# Side-chain replacements in a nanobody against an ABM domain protein

The target was an ABM domain-containing protein from Alphaproteobacteria: MVVVVFEFIVNKNRDKDYFLEVEKLQNEIENAKGFISVARFVNKSTPGYYVSISSWEDEESVNRWHKNSKHIIAQNLGKKEIFSSFRIRVANVIRDYSDKKPREE

The starting nanobody was: QVQLQESGGGLVQSGGSLRLSCAASRNISSFDALGWYRQAPGNQRELVASINSNGYTKYVDSVKGRFTISRDIAENTVYLQMNSLNPEDTAVYYCKGSAFEDGIQYFYWGKGTQVTVSS

Predicted complex (target, then binder):
Amino acid sequence: MVVVVFEFIVNKNRDKDYFLEVEKLQNEIENAKGFISVARFVNKSTPGYYVSISSWEDEESVNRWHKNSKHIIAQNLGKKEIFSSFRIRVANVIRDYSDKKPREE
Amino acid sequence: QVQLQESGGGLVQSGGSLRLSCAASRNISSFDALGWYRQAPGNQRELVASINSNGYTKYVDSVKGRFTISRDIAENTVYLQMNSLNPEDTAVYYCKGSAFEDGIQYFYWGKGTQVTVSS
């Protein structure tokens, strides 16, 4: 299992534009081969600072998704100027614990 | 508990119109985005239209100029006006809401309403 941590800053007054773009990305990611789950967060103390944490079956699935989505990210950063910055970390999961059953119900 | 309930689906002839409604159990202005999705048999679910809390809209190219998403905050309802329908618009239509609540994004889905366009 591979986890992707995507941190990004949305430009002032562009959050609502970002929310529209997220709807398209959400539909595409839910249908991506090897996708497991995604959770998105906003920093309550730093408006415009978002984190997405996605889980994937393997690194190949992540690489395929990143190739398919990179032009959307470039548009949001460049032409549309929705993002000001971002950081992506891709990591193997060494251990996975839970007090709940987040993978099934 | 948030509930979304679609209505207004049915059978319509090609070239006809339908208006879908999505009633929400909570204030619709509290969502960061609301939208309509559709799924035809054997296909992936696709975004049709979305609206943000400022009233700005986005459409998939295949429905631009034919479909209009709108909302009525007083009635707590989101609408999809579908004009110039063709058989390719036949699908189950779902209402979806998304919101950040205490810094975490949540999604809320309706159960769907069937739209069938006959030739």

The site combined a helical face of the target, from Lys16 to Asn31, with strand residues Arg40, Phe41, Val42 and Tyr50 and the loop residue Lys44. Numbering is sequential along each chain, not by an antibody scheme. All structures and binding changes were computed, and none was measured in the lab. Each mutant was built on and compared with the baseline, the best design to that point. The starting nanobody had no reliably modelled binding position.

## 1. S53N/G103E

With S53N/G103E, the complex was predicted to form less readily. These replacements put an amide in CDR2 and an acid in CDR3. Neither baseline nor mutant docked convincingly, so no contact explained the loss.

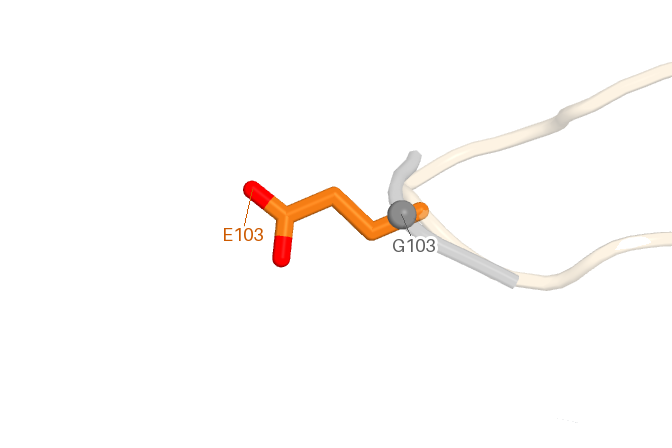
G103E with the old binder laid onto the new pose, old side chain gray and new orange; target residues, blue in these close-ups, are too distant to appear. These views use one predicted model apiece and draw its polar contacts as dashes; the description keeps to bonds found in a majority of the models.

## 2. S53Q/G103L

Under S53Q/G103L, the modelled interaction was disfavoured. A longer amide and a hydrophobic branch at the same two positions still gave no definite pose, and the starting sequence remained the baseline.

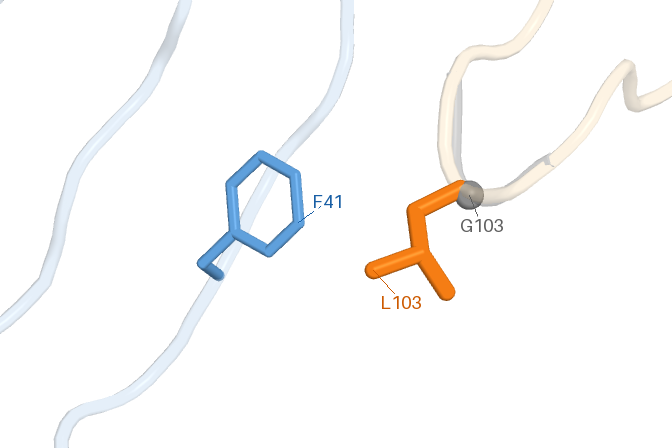
G103L and target Phe41, with the old binder laid onto the new pose.

## 3. I51A/Y56E

According to the model, I51A/Y56E likely enhanced binding greatly, and it became the baseline. A defined pose emerged, with CDR2 against the helix and CDR3 on the strands. Ala51 only grazed target Leu20, while Glu56 lay near target Asp17, a normally unfavourable pairing of acids. These contacts did not explain the gain. Removing bulk may have let CDR2 settle, but neither replacement could be credited alone.

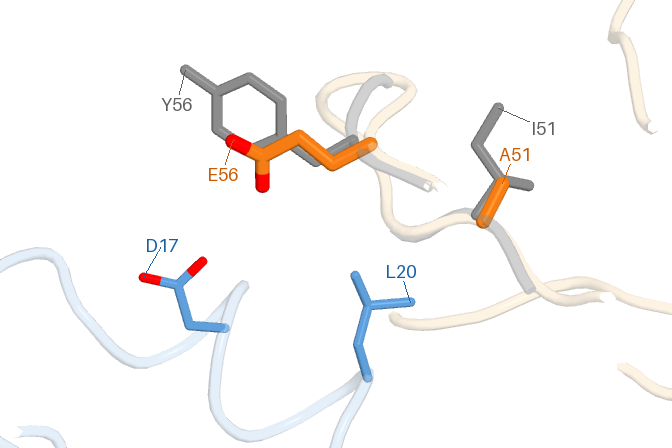
Y56E and I51A with target Asp17 and Leu20.

## 4. F100Y

Carrying F100Y, the binder was impaired in predicted binding. Phe100 in CDR3 had packed against target Phe19, Arg40, Phe41, Val42 and Tyr50. With tyrosine, the binder adopted another pose, in which this residue made no consistent contact. The added hydroxyl was probably hard to accommodate in a snug, largely nonpolar pocket.

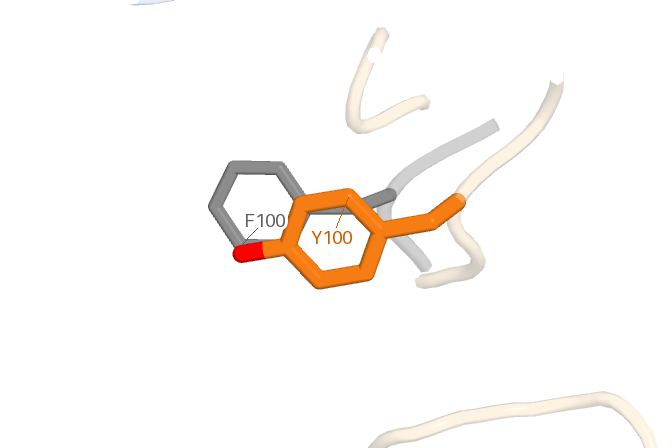
F100Y with the old binder laid onto the new pose and no target residue near enough to draw.

## 5. S53G/F107L

With S53G/F107L, the complex was predicted to form far less readily and had no dependable pose. Glycine removed the CDR2 hydroxyl that had hydrogen-bonded to target Lys16, and leucine replaced the CDR3 ring that had rested on target Gln26. Either loss could have mattered.

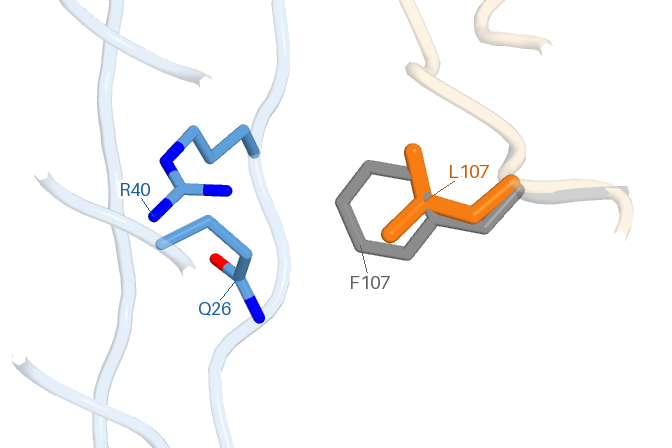
F107L laid onto the baseline pose, with target Gln26 and Arg40.

## 6. N52E/G103W

Under N52E/G103W, the modelled interaction was strongly disfavoured. Asn52 had hydrogen-bonded to the backbone of target Lys16 and packed against Lys16 and Leu20, while Gly103 had made a main-chain hydrogen bond with target Val42. The mutant no longer docked clearly. Glutamate lacks the amide's donor group and tryptophan might crowd the backbone pairing, but the two effects were not separated.

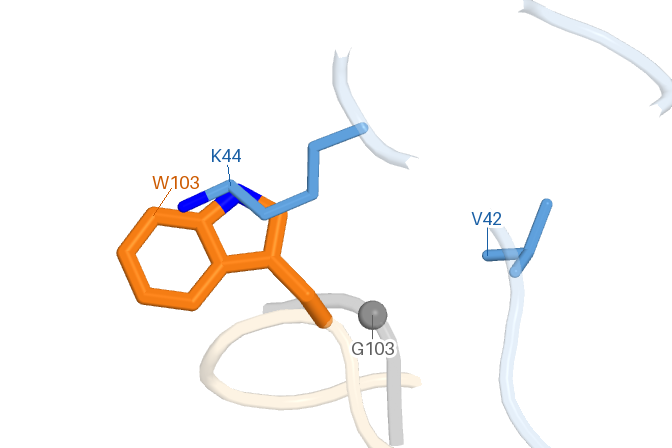
G103W laid onto the baseline pose, with target Val42 and Lys44.

## 7. S50H/N54L

The model indicated that S50H/N54L likely diminished binding sharply. In CDR2, Ser50 had sat against target Glu23, and Asn54 had packed against and hydrogen-bonded to target Lys16. No reliable pose survived, perhaps because histidine needed more room or leucine fitted poorly beside the lysine.

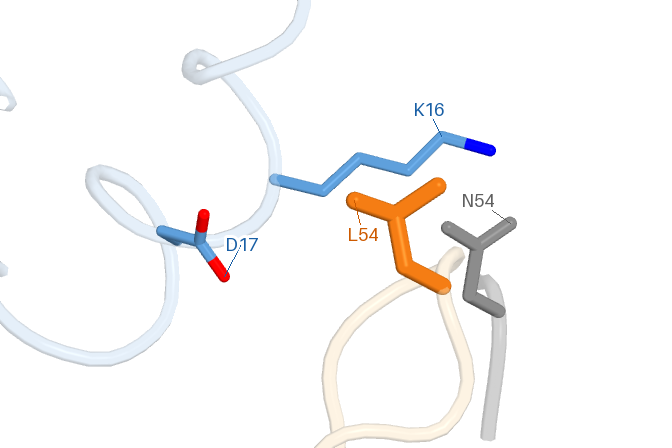
N54L laid onto the baseline pose, with target Lys16 and Asp17.

## 8. D32I/G103A

Carrying D32I/G103A, the binder was severely impaired in predicted binding, and its placement became uncertain. Asp32 in CDR1 had lain against target Phe19, so isoleucine might have seemed a natural fit. However, the aspartate may have shaped its loop, or even a methyl at position 103 may have disturbed the backbone bond to target Val42.

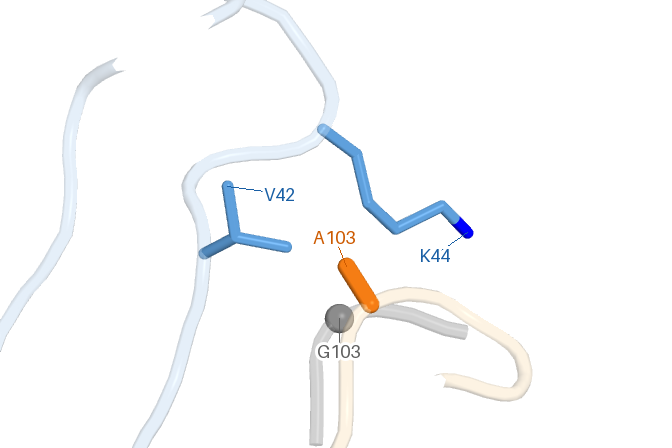
G103A laid onto the baseline pose, with target Val42 and Lys44.

## 9. A51G/F100L

With A51G/F100L, the complex was predicted to form much less readily, without a settled pose. Ala51 had made only a marginal contact with target Leu20, whereas Phe100 had filled the pocket around target Phe19 and Phe41. Underfilling that pocket was a plausible cause, though glycine could also have loosened CDR2.

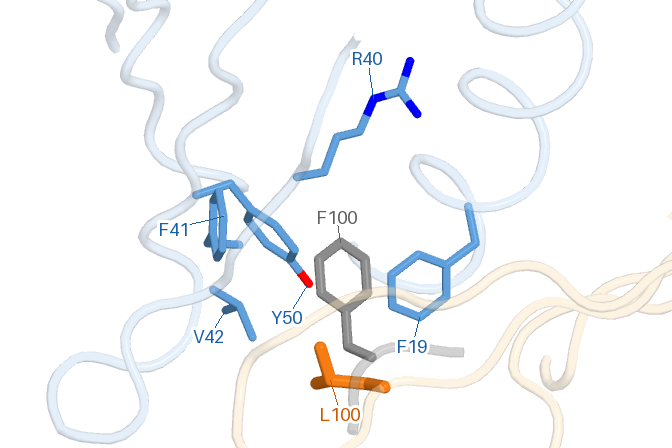
F100L laid onto the baseline pose, with target Phe19, Arg40, Phe41, Val42 and Tyr50.

## 10. D32G/S50R

Under D32G/S50R, the modelled interaction was heavily disfavoured and the pose was lost. Glycine removed the side chain that had touched target Phe19. Arginine could in principle have paired with target Glu23, but the space beside Ser50 may have been too tight for it. Neither replacement was isolated.

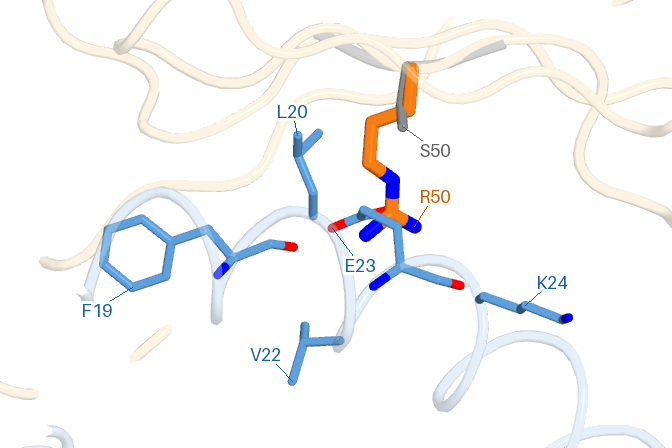
S50R laid onto the baseline pose, with target Phe19, Leu20, Val22, Glu23 and Lys24.

## 11. F107Q

By the model's account, F107Q likely weakened binding greatly. Phe107 had packed on target Gln26, and glutamine, though able to hydrogen-bond, left no credible pose. The flat ring probably supplied a packing surface, or support for CDR3, that a flexible amide could not.

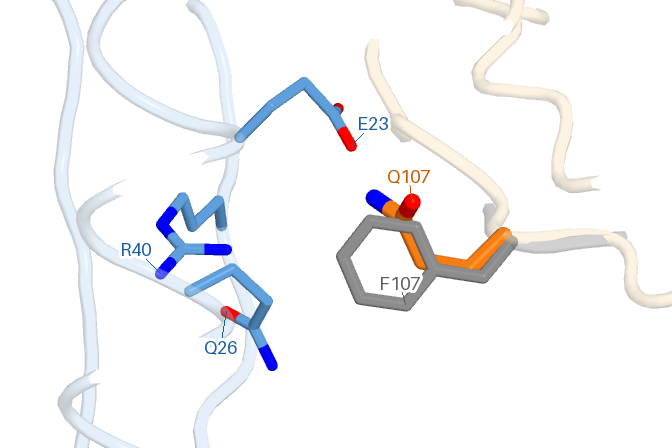
F107Q laid onto the baseline pose, with target Glu23, Gln26 and Arg40.

## 12. S53R

Carrying S53R, the binder was badly impaired in predicted binding and could not be placed with confidence. Serine had offered target Lys16 a compact hydrogen-bond acceptor. Arginine probably brought both excess bulk and a repelling positive charge.

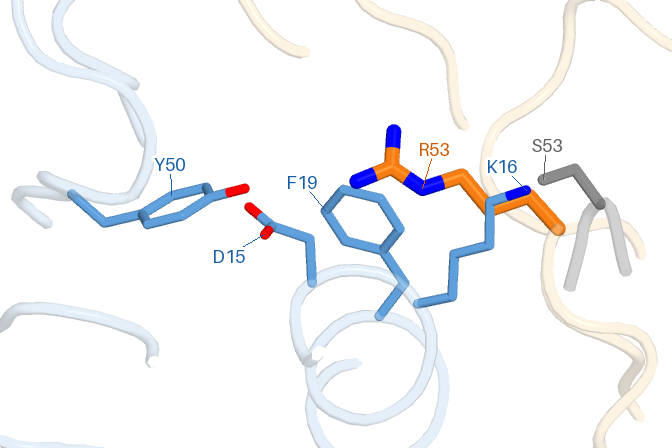
S53R laid onto the baseline pose, with target Asp15, Lys16, Phe19 and Tyr50.

## 13. D32E

With D32E, the complex was predicted to form far less readily. Glu32 still packed on target Phe19, and the backbone of binder Arg45 even gained a hydrogen bond to target Asn27. The contacts did not account for so large a cost from one extra methylene.

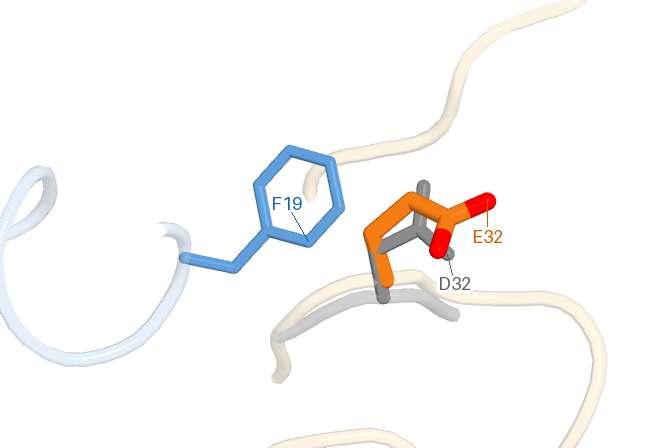
D32E with target Phe19.

## 14. N52R/S53R

Under N52R/S53R, the modelled interaction was strongly disfavoured. Both original residues had hydrogen-bonded to target Lys16, but the mutant bound in a different pose, with neither arginine in lasting contact. This fitted the result for S53R alone and left the role of Arg52 unresolved.

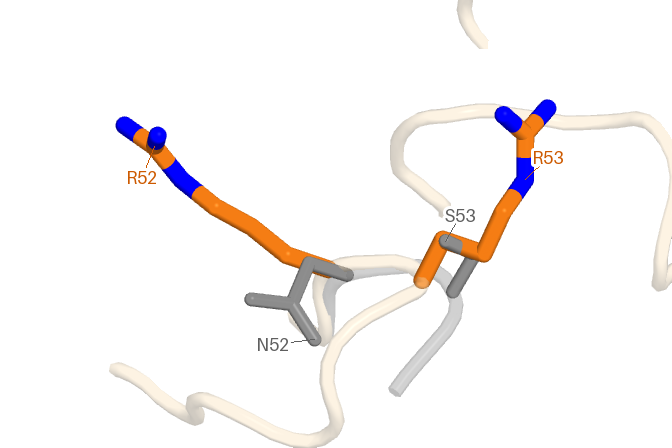
N52R and S53R with the old binder laid onto the new pose and no target residue near enough to draw.

## 15. N54A/K58D

According to the model, N54A/K58D likely enhanced binding, and it became the baseline. Ala54 gave up the hydrogen bond to target Lys16 and only brushed that residue. The charge reversal at CDR2 position 58 exchanged a salt bridge with target Glu21 for one with target Lys24. The shorter acid may have suited the helix better, although the gain belonged to the pair.

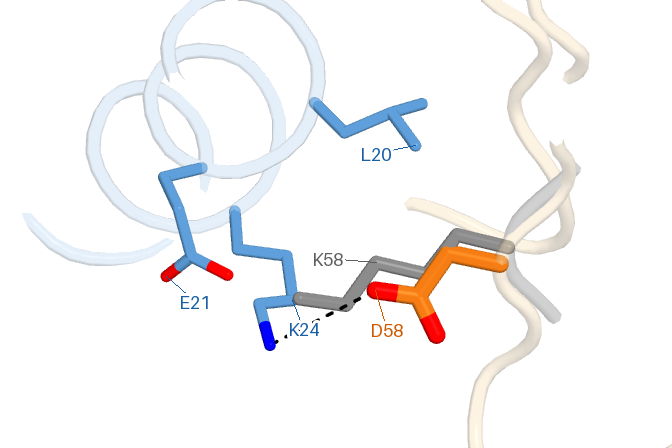
K58D with target Leu20, Glu21 and Lys24.

## 16. F107L

Carrying F107L, the binder was greatly impaired in predicted binding. The ring's contact with target Gln26 gave way to an undefined pose, this time without a second replacement. As both leucine and glutamine had fared poorly, aromatic shape seemed to matter more than hydrophobicity alone.

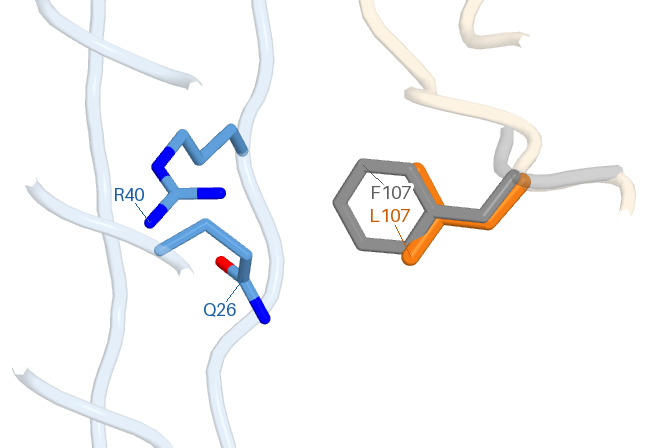
F107L laid onto the baseline pose, with target Gln26 and Arg40.

## 17. A33V

With A33V, the complex was predicted to form more readily, and the replacement was kept. Ala33 in CDR1 had touched target Glu23, and valine held that contact while also reaching target Phe19. Binder Asp58 and Lys96 gained packing on target Lys24 and Glu23, respectively. The two extra methyls probably filled a gap and seated the binder more closely on the helix.

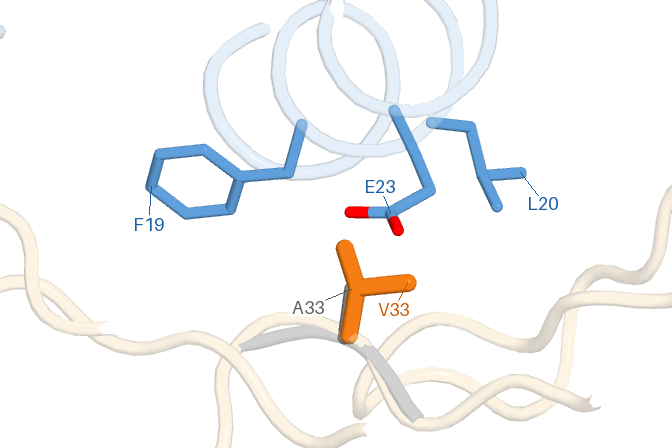
A33V with target Phe19, Leu20 and Glu23.

## The resulting design and what the target favours

The best design carried A33V/I51A/N54A/Y56E/K58D, with a confidently modelled interface and far better predicted binding than the start: QVQLQESGGGLVQSGGSLRLSCAASRNISSFDVLGWYRQAPGNQRELVASANSAGETDYVDSVKGRFTISRDIAENTVYLQMNSLNPEDTAVYYCKGSAFEDGIQYFYWGKGTQVTVSS

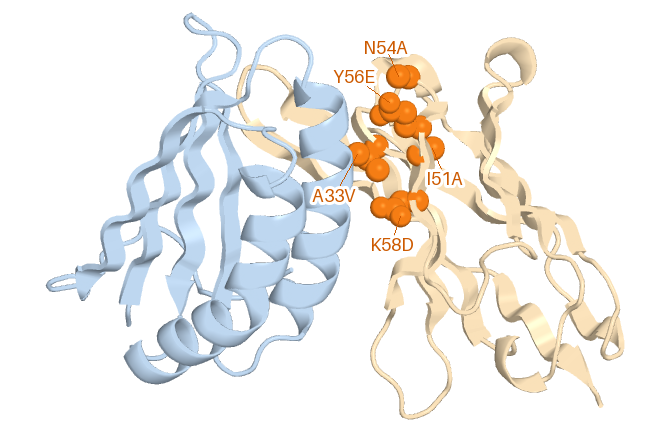
The whole final complex, target pale blue and binder pale orange, with side chains that differ from the start as orange spheres.

The predictions favoured close nonpolar packing around target Phe19, with binder Phe100 in the pocket and Val33 alongside, plus the Phe107 ring on target Gln26. In the model, CDR3 also joined the target strand through backbone hydrogen bonds from Gly103 to Val42 and from Gln105 to Arg40. Every mutant lacking Gly103 lost ground, though each carried a second replacement.

On the helix, the favoured binder had small polar residues, Asn52 and Ser53, at target Lys16, with alanines at 51 and 54. Salt bridges linked binder Asp58, Lys96, Arg45 and Asp102 to target Lys24, Glu23, Glu30 and Lys44, respectively; of these binder positions, only 58 was varied. Framework Tyr37, Gln44 and Leu47 added contacts between target Glu23 and Asn31. Some like-charge pairing was tolerated, with binder Glu56 near target Asp17 and binder Asp58 near target Glu21.

The predictions argued most clearly against a hydroxyl on the ring at 100, leucine or glutamine at 107, arginine at 53 and a longer acid at 32. Less directly, they also disfavoured large side chains at 50 and 52.